# Replacements in a minibinder against a murine immunoglobulin domain-containing protein

The target is an immunoglobulin domain-containing protein from Murinae.

Target sequence: MMAWEATYLLSSMLLLLLTSGSWAQDPEVLRTWEGKTVSVKCKYNPRYRLSEKTWCKEISEVACQPLVSSVSRGVEKLRFSIQEYSRFRFFTVTMTELKMADSGIYHCGFFRNRRNFISILKTIRLVVSKGAVYSVWFPWSVHFSSRM

Starting binder sequence: ESLLERAKKYKFIGGFTPEDRKELYEFLREDVKEERKEESEESGEESEESEESEEEFYKEADEYLEEAKKKQ

A model of the two together, with the target as the first chain:
């Protein structure tokens, strides 16, 4: 009797563990709306404390477009920034005023001894949605937007 | 772990050229050496070299790229 119930409990626990494991296989998904700000924390091995850190947007299975780096070189994205916390061995990437076109797969990483590829620390999928913005047109040219 | 699977830990800037394949292969070989050295805390013994050849890597990488294109 009790052995039968223990078998069910063990089976249920195994299913929960398998379900949890499936979450670890997929990249983290960040969902937000246009105009919002997101931040991503990227930890690194102390060995790479002095390495240049970067944030890039995936353009293919093998290629990524760098958008910002921990050094001032090529700071071309006004909306994206990196703040490094070397004592604690992480950096943060902040993306502000997000647009739907910013949706995609992103990687945080660093350059080792070669500048033509990035060593990946974390991958996220960013989904930026329009949000519930109501644009109402009136004949007298007044625009209304709901705040979301 | 094959060199192709290890290659997925990296992303290229710009395109992926034939010259990039050789550079990536050499880099991955170094990456394997560094990782095995770290795992061999007390031994100091050099880890055995990867058996995957450069030609095998190029073939696997090309197949992977073709598979990725089909998903698009």
């Amino acid at each position: 009797m009790m052995a039968w119930e223990a078998t069910y409990l063990l089976s249920s626990m195994l299913l929960l563990l398998l379900t949890s494991g499936s979450w670890a296989q997929d990249p983290e998904v960040l969902r937000t709306w246009e105009g919002k700000t997101v931040s991503v924390k990227c930890k690194y091995n102390p060995r790479y404390r002095l390495s240049e850190k970067t944030w890039c947007k995936e353009i293919s299975e093998v290629a990524c477009q760098p958008l910002v780096s921990s050094v001032s070189r090529g700071v071309e994205k006004l909306r994206f920034s990196i703040q490094e916390y070397s004592r604690f061995r992480f950096f943060t990437v902040t993306m502000t005023e997000l647009k739907m076109a910013d949706s995609g797969i992103y990687h945080c990483g660093f350059f080792r001894n070669r500048r033509n590829f990035i060593s990946i620390l974390k991958t996220i999928r960013l989904v930026v949605s329009k949000g519930a913005v109501y644009s109402v047109w009136f004949p007298w040219s007044v625009h209304f937007s709901s705040r979301m | 772990e094959s060199l192709l699977e290890r290659a997925k830990k990296y992303k290229f800037i710009g395109g992926f050229t034939p010259e990039d394949r050789k550079e990536l292969y050499e880099f991955l070989r170094e990456d394997v050496k560094e990782e095995r050295k770290e795992e061999s805390e007390e031994s100091g013994e050099e880890s055995e070299e990867s058996e995957e050849s450069e030609e095998e890597f190029y073939k696997e990488a090309d197949e992977y790229l073709e598979e990725a294109k089909k998903k698009q």

All structures and outcomes here come from computation, and none has been measured experimentally.

## L24A

Q: What does L24A do in the binder's second helix?

A: The mutant ranks far worse than the starting design. L24 rests against target F117, whereas the alanine version cannot be placed reliably. Losing hydrophobic bulk may remove support for the interface.

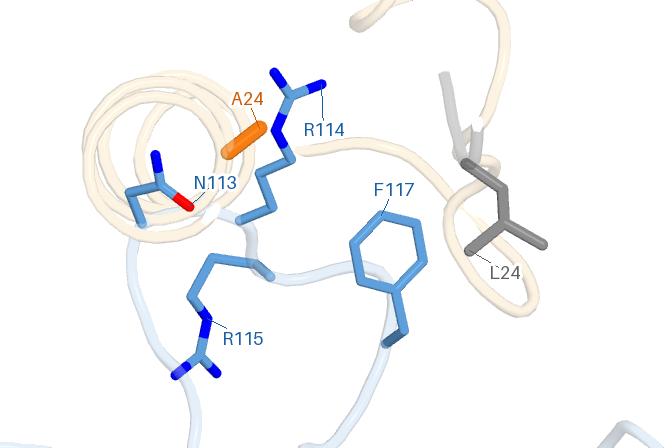
L24A laid onto the earlier pose, with the old side chain gray, the new one orange and target residues, including R114 and F117, blue. Each close-up shows one of several predicted models, with close polar atoms joined by dashes; the text goes by what most predictions agree on, which may be fewer bonds.

## K11V, F27D and E30D

Q: How does K11V in the binder's strand fare with F27D and E30D in helix 2?

A: Predicted binding is much weaker, with no dependable pose. K11 forms a salt bridge with target E58, which valine cannot make. F27 lies against target R112, R114 and F117, and E30 pairs with target R114; short aspartates may preserve neither arrangement.

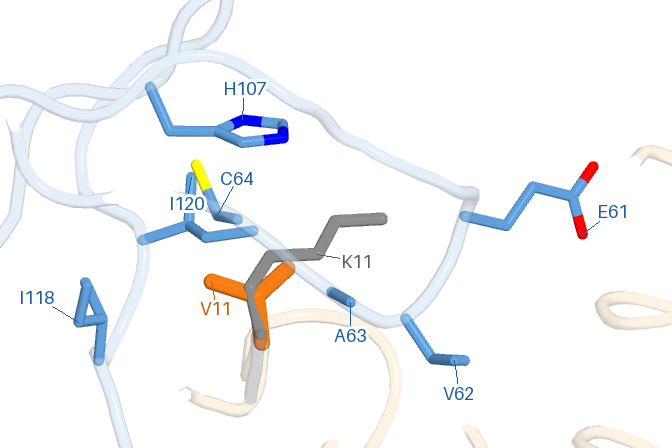
K11V with target V62, H107 and I120.

## I13L, F27E and D31E

Q: What follows from I13L in the loop after the strand, with F27E and D31E in helix 2?

A: This mutant comes out behind in the prediction. I13 nestles among target P66, F111 and I118, F27 meets target F117, and D31 pairs with target R112. The new contacts are uncertain, so no single replacement can be blamed.

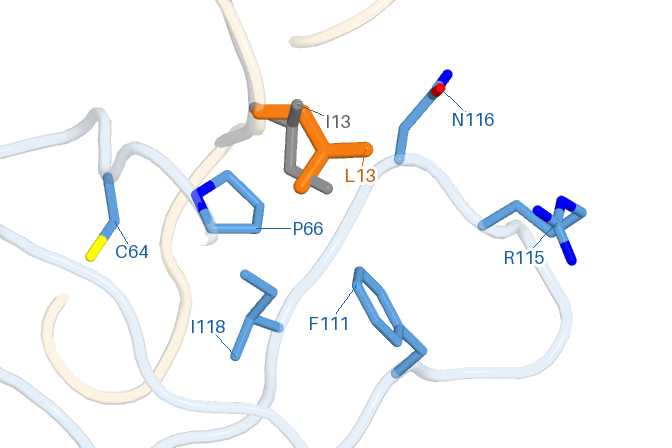
I13L with target P66, F111 and I118.

## K9Q, K11R and E34R

Q: What happens with K9Q in helix 1, K11R in the strand and E34R in helix 2?

A: The mutant is predicted to bind more tightly and becomes the running best. Q9 keeps the backbone hydrogen bond to target I120. R11 retains the salt bridge to target E58, contacts more of the surrounding surface and adds a hydrogen bond to target H107. R34 trades a salt bridge with target R112 for a like-charge encounter. The broad guanidinium group of R11 may outweigh that cost, though its effect is not isolated.

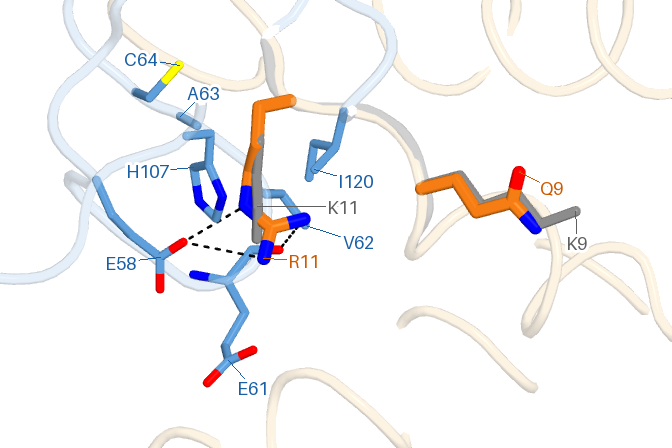
K11R and K9Q with target E58, H107 and I120.

## Y10I, R11I and F12I

Q: What if the strand takes three isoleucines, Y10I, R11I and F12I?

A: The modelled interaction gets much weaker, and no reliable pose emerges. Isoleucine generally suits strands, but it cannot reproduce R11's polar bonds or the aromatic surfaces that Y10 and F12 present to target F117.

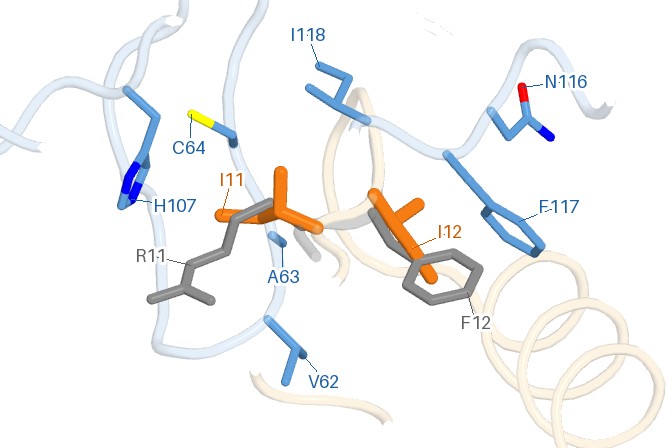
R11I and F12I with target V62, H107 and F117.

## Q9I, E23S and D31Q

Q: How does Q9I in helix 1 combine with E23S and D31Q in helix 2?

A: The combination ranks far worse, and its placement is uncertain. Q9 bonds through its backbone, while E23 and D31 pair with target R114 and R112. Removing both negative charges beside these arginines is a plausible cause.

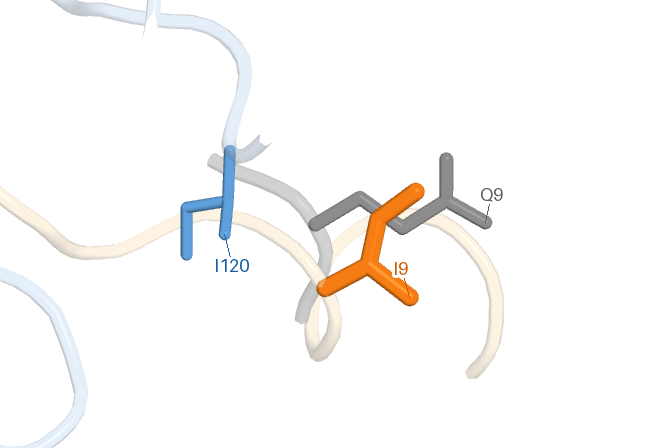
Q9I laid onto the earlier pose, with target I120.

## F27T

Q: What does F27T alone do in helix 2?

A: Predicted binding is about the same, so the running best stands. Threonine gives up the ring's contacts with target R112 and R114, but still meets target F117 and hydrogen-bonds to target N113. An aromatic ring seems dispensable here.

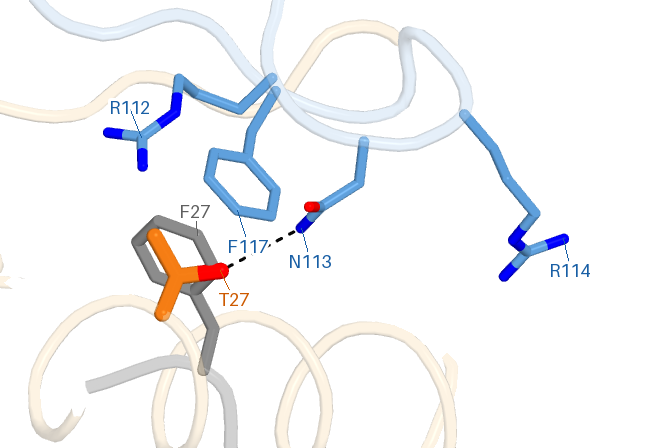
F27T with target R112, N113, R114 and F117.

## I13S, G14E and Y64K

Q: What comes of I13S and G14E in the loop, with Y64K in helix 3?

A: The mutant is predicted to bind far more weakly and lacks a trustworthy pose. Serine probably suits hydrophobic target P66 and F111 poorly. The other replacements may disturb G14's backbone bond to target C64 and Y64's hydrogen bond to target E61.

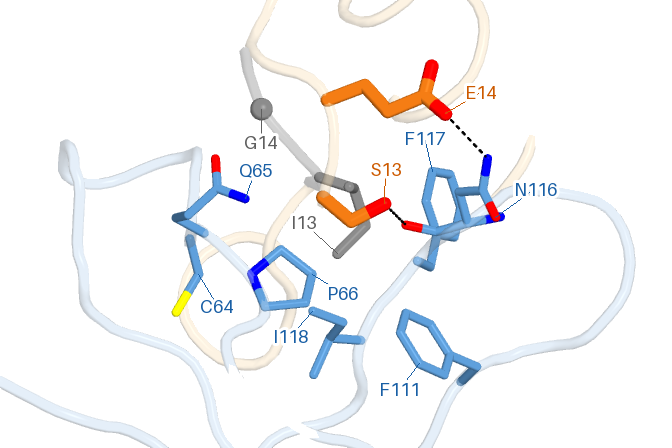
I13S and G14E with target C64, P66 and F111.

## R11S, G15F and F27D

Q: How do R11S, G15F and F27D, spanning strand, loop and helix 2, affect the binder?

A: They put it far behind in the prediction, with its new contacts unresolved. Serine lacks the charge and reach that R11 offers target E58. Phenylalanine may also crowd the spot where G15 grazes target A63, and D27 brings charge near target F117.

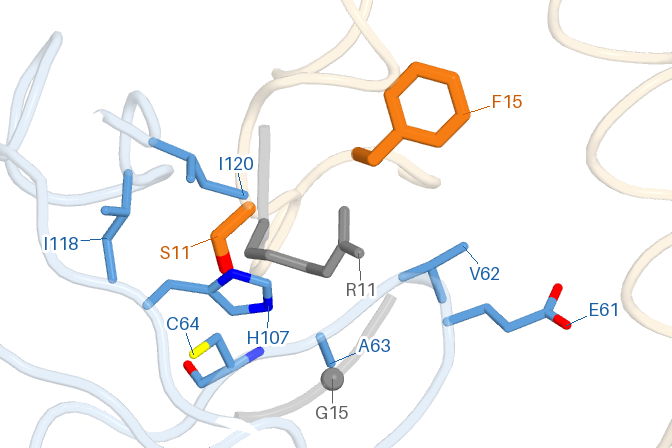
R11S and G15F with target A63, H107 and I118.

## L24A with Q9, R11 and R34

Q: How does L24A in helix 2 behave in the present running best?

A: Again it ranks far worse. Here L24 has no persistent target contact and A24 only brushes target F117, so direct contacts explain little. Binder Y10 loses target F117, and binder F12 and D20 lose target N116, suggesting that leucine helps position other residues.

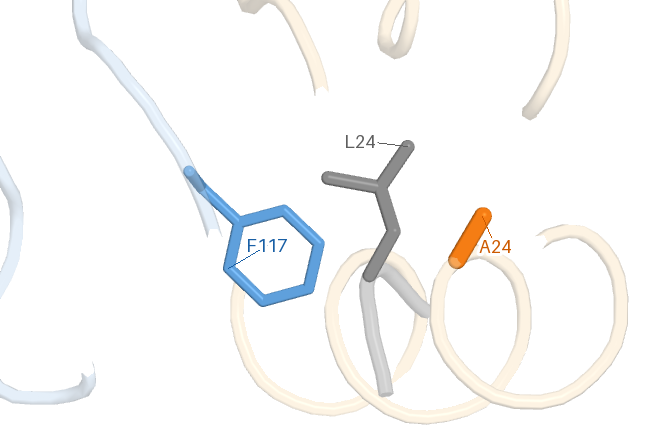
L24A with target F117.

## I13F

Q: What does an aromatic ring do in the loop, as I13F?

A: Predicted binding is weaker. Phenylalanine keeps target P66 and F111 and reaches target C56, C64 and I118, while binder R11 loses its side-chain contact with that isoleucine. Shape may matter more here than added contact.

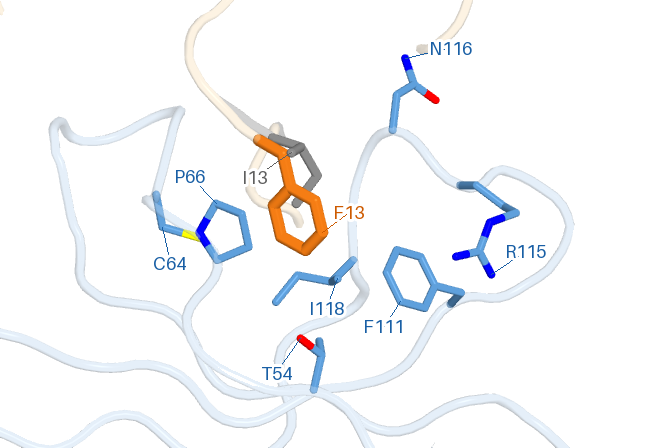
I13F with target C64, P66, F111 and I118.

## G15Q, F16Q and L65F

Q: What results from G15Q and F16Q in the loop, with L65F in helix 3?

A: The modelled interaction gets weaker. Q15 finds no lasting partner, and Q16 only skims target V62, which F16 covered. F65 meets that valine as leucine did, so the loop's lost hydrophobic contact may be responsible.

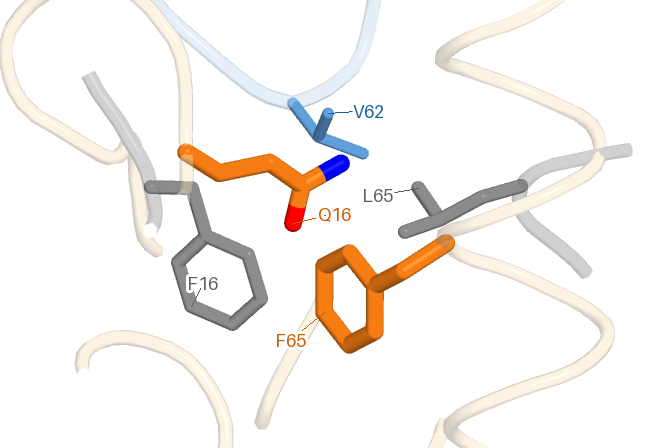
L65F and F16Q with target V62, the old binder laid onto the new pose.

## F12Q

Q: How does the strand respond to F12Q?

A: The mutant ranks worse. Glutamine preserves the backbone bonds to target V62 and C64 and still touches target F117, but loses target N116. With the backbone pairing intact, the ring itself appears to contribute.

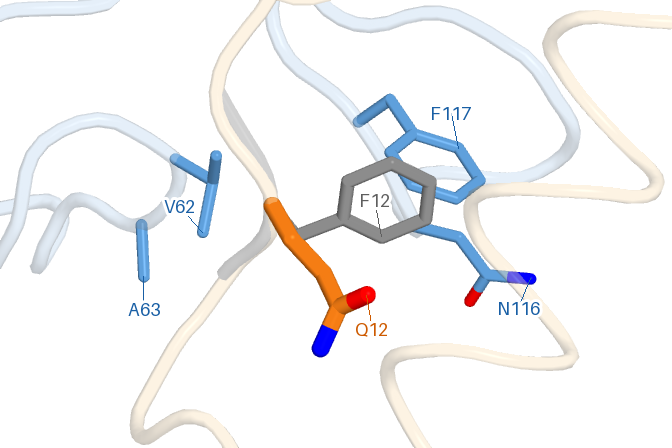
F12Q with target V62, N116 and F117.

## R34Y

Q: What is the effect of R34Y in helix 2?

A: Predicted binding is far weaker, and the binder has no settled placement. Tyrosine removes a positive charge near target R112, which might be expected to help, so the contacts do not explain this result.

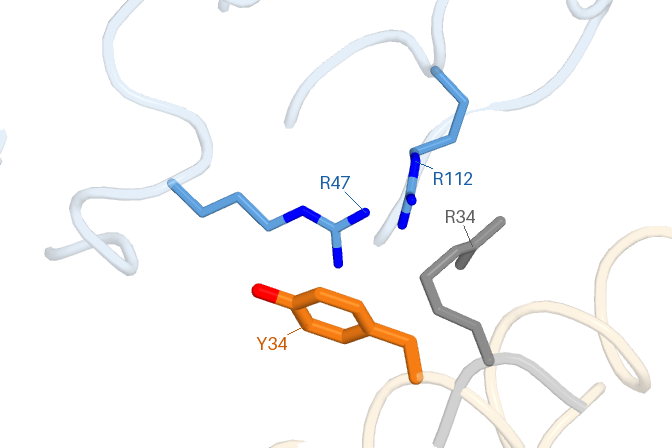
R34Y with target R47 and R112.

## F27T, L28V and K69L

Q: What happens when F27T joins L28V in helix 2 and K69L in helix 3?

A: This mutant comes out ahead in the prediction, and all three replacements are carried forward. T27 keeps only target F117 among the ring's partners, and positions 28 and 69 have no stable target contact before or after. Since F27T alone changed little, the other replacements probably contribute, perhaps through helix packing.

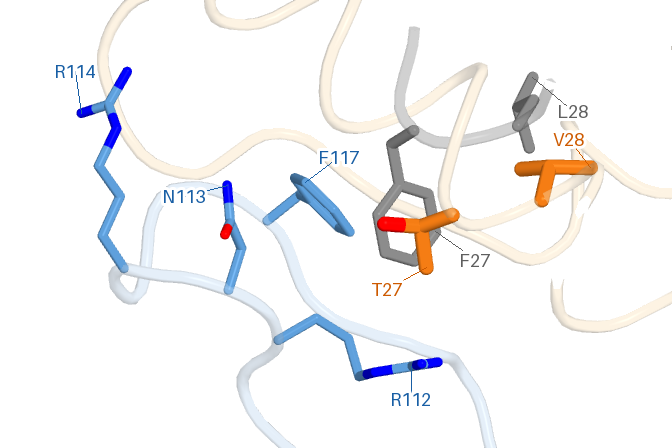
F27T and L28V with target R112, R114 and F117.

## D20E

Q: What does lengthening an acid in helix 2, D20E, do?

A: The modelled interaction gets stronger, making this the running best. D20 has a salt bridge to target R114 and a hydrogen bond to target N116, yet E20 holds neither. The contacts leave the gain unexplained.

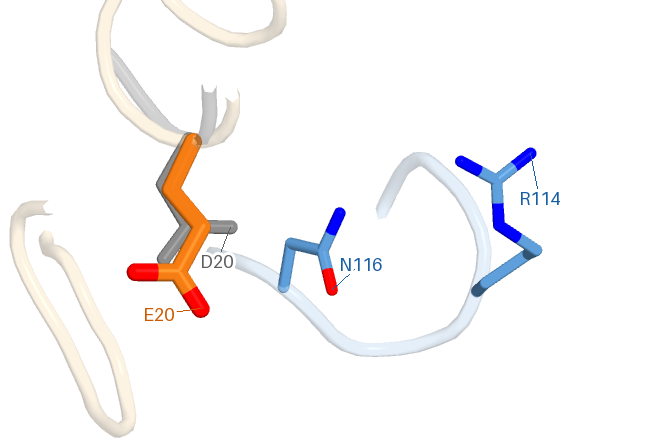
D20E with target R114 and N116.

## I13M, F16A and L65D

Q: How do I13M and F16A in the loop fare with L65D in helix 3?

A: The mutant is predicted to bind more weakly. M13 stays against target P66, F111 and I118 but loses the backbone bond to target N116. A16 no longer reaches target A63, and charged D65 hardly meets hydrophobic target V62. Any of these losses could matter.

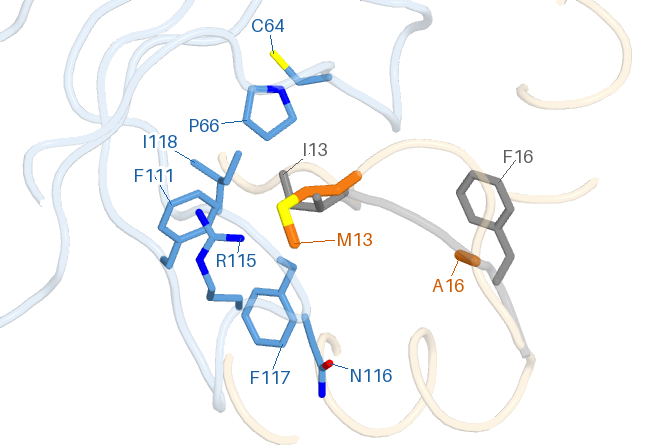
I13M and F16A with target P66, F111 and N116.

## I13P

Q: What does I13P do to the loop?

A: The mutant ranks far worse. Proline still touches target P66 and F111, but it has no backbone amide hydrogen to donate, and the bond to target N116 disappears. That loss probably contributes, as may the hydrogen bonds lost from binder Y64 and Q72 to target E61 and S60.

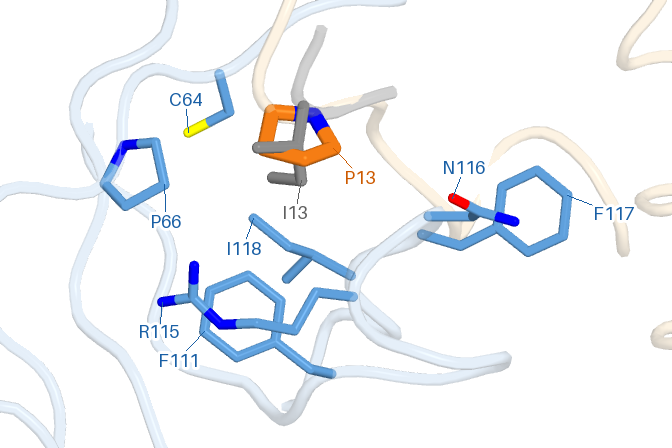
I13P with target P66, F111 and N116.

## R34S, E38K and L65H

Q: What follows from R34S and E38K in helix 2, with L65H in helix 3?

A: Predicted binding is weaker. In the running best, R34 lies along target R47 despite their like charges and hydrogen-bonds to target Y48; serine retains only a glancing contact with that arginine. K38 forfeits a salt bridge to target R47, while H65 still meets target V62, so the helix 2 losses seem the likelier cause.

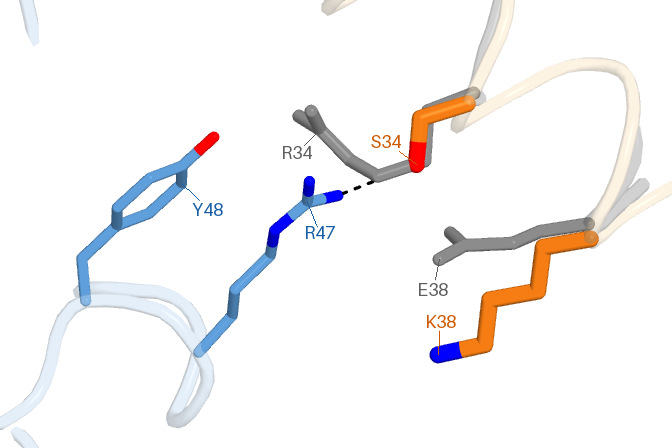
R34S and E38K with target R47 and Y48.

## The overall best design

The best design carries K9Q, K11R, D20E, F27T, L28V, E34R and K69L. It ranks far better than the start, and its interface is predicted with confidence.

Final binder sequence: ESLLERAKQYRFIGGFTPEERKELYETVREDVKRERKEESEESGEESEESEESEEEFYKEADEYLEEALKKQ

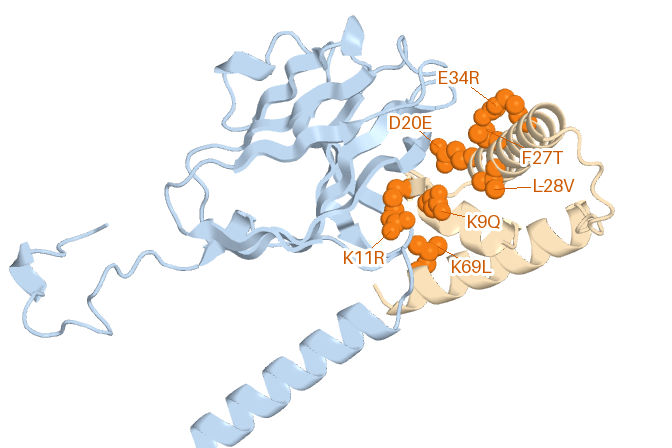
The final complex, with the target pale blue, the binder pale orange and side chains that differ from the start as orange spheres.

## What this target wants

The predictions favor a binder whose residues 9 to 13 form backbone hydrogen bonds with target V62, C64, N116, I118 and I120. Within that stretch they favor arginine at 11 for target E58 and H107, phenylalanine over glutamine at 12, and isoleucine at 13 for target P66 and F111.

Around this core, the preferred design keeps leucine at 24 beside target F117 and hydrophobic residues at 16 and 65 against target A63 and V62. Acids at 23, 31 and 38 face target R114, R112 and R47. Threonine suffices at 27, while glutamate at 20 and arginine over tyrosine at 34 are favored for unclear reasons.

Single replacements argue against proline or phenylalanine at 13 and alanine at 24. Combined replacements suggest, less firmly, avoiding short uncharged residues at 11, acids at 27, and removal of the acids that pair with the target's arginines.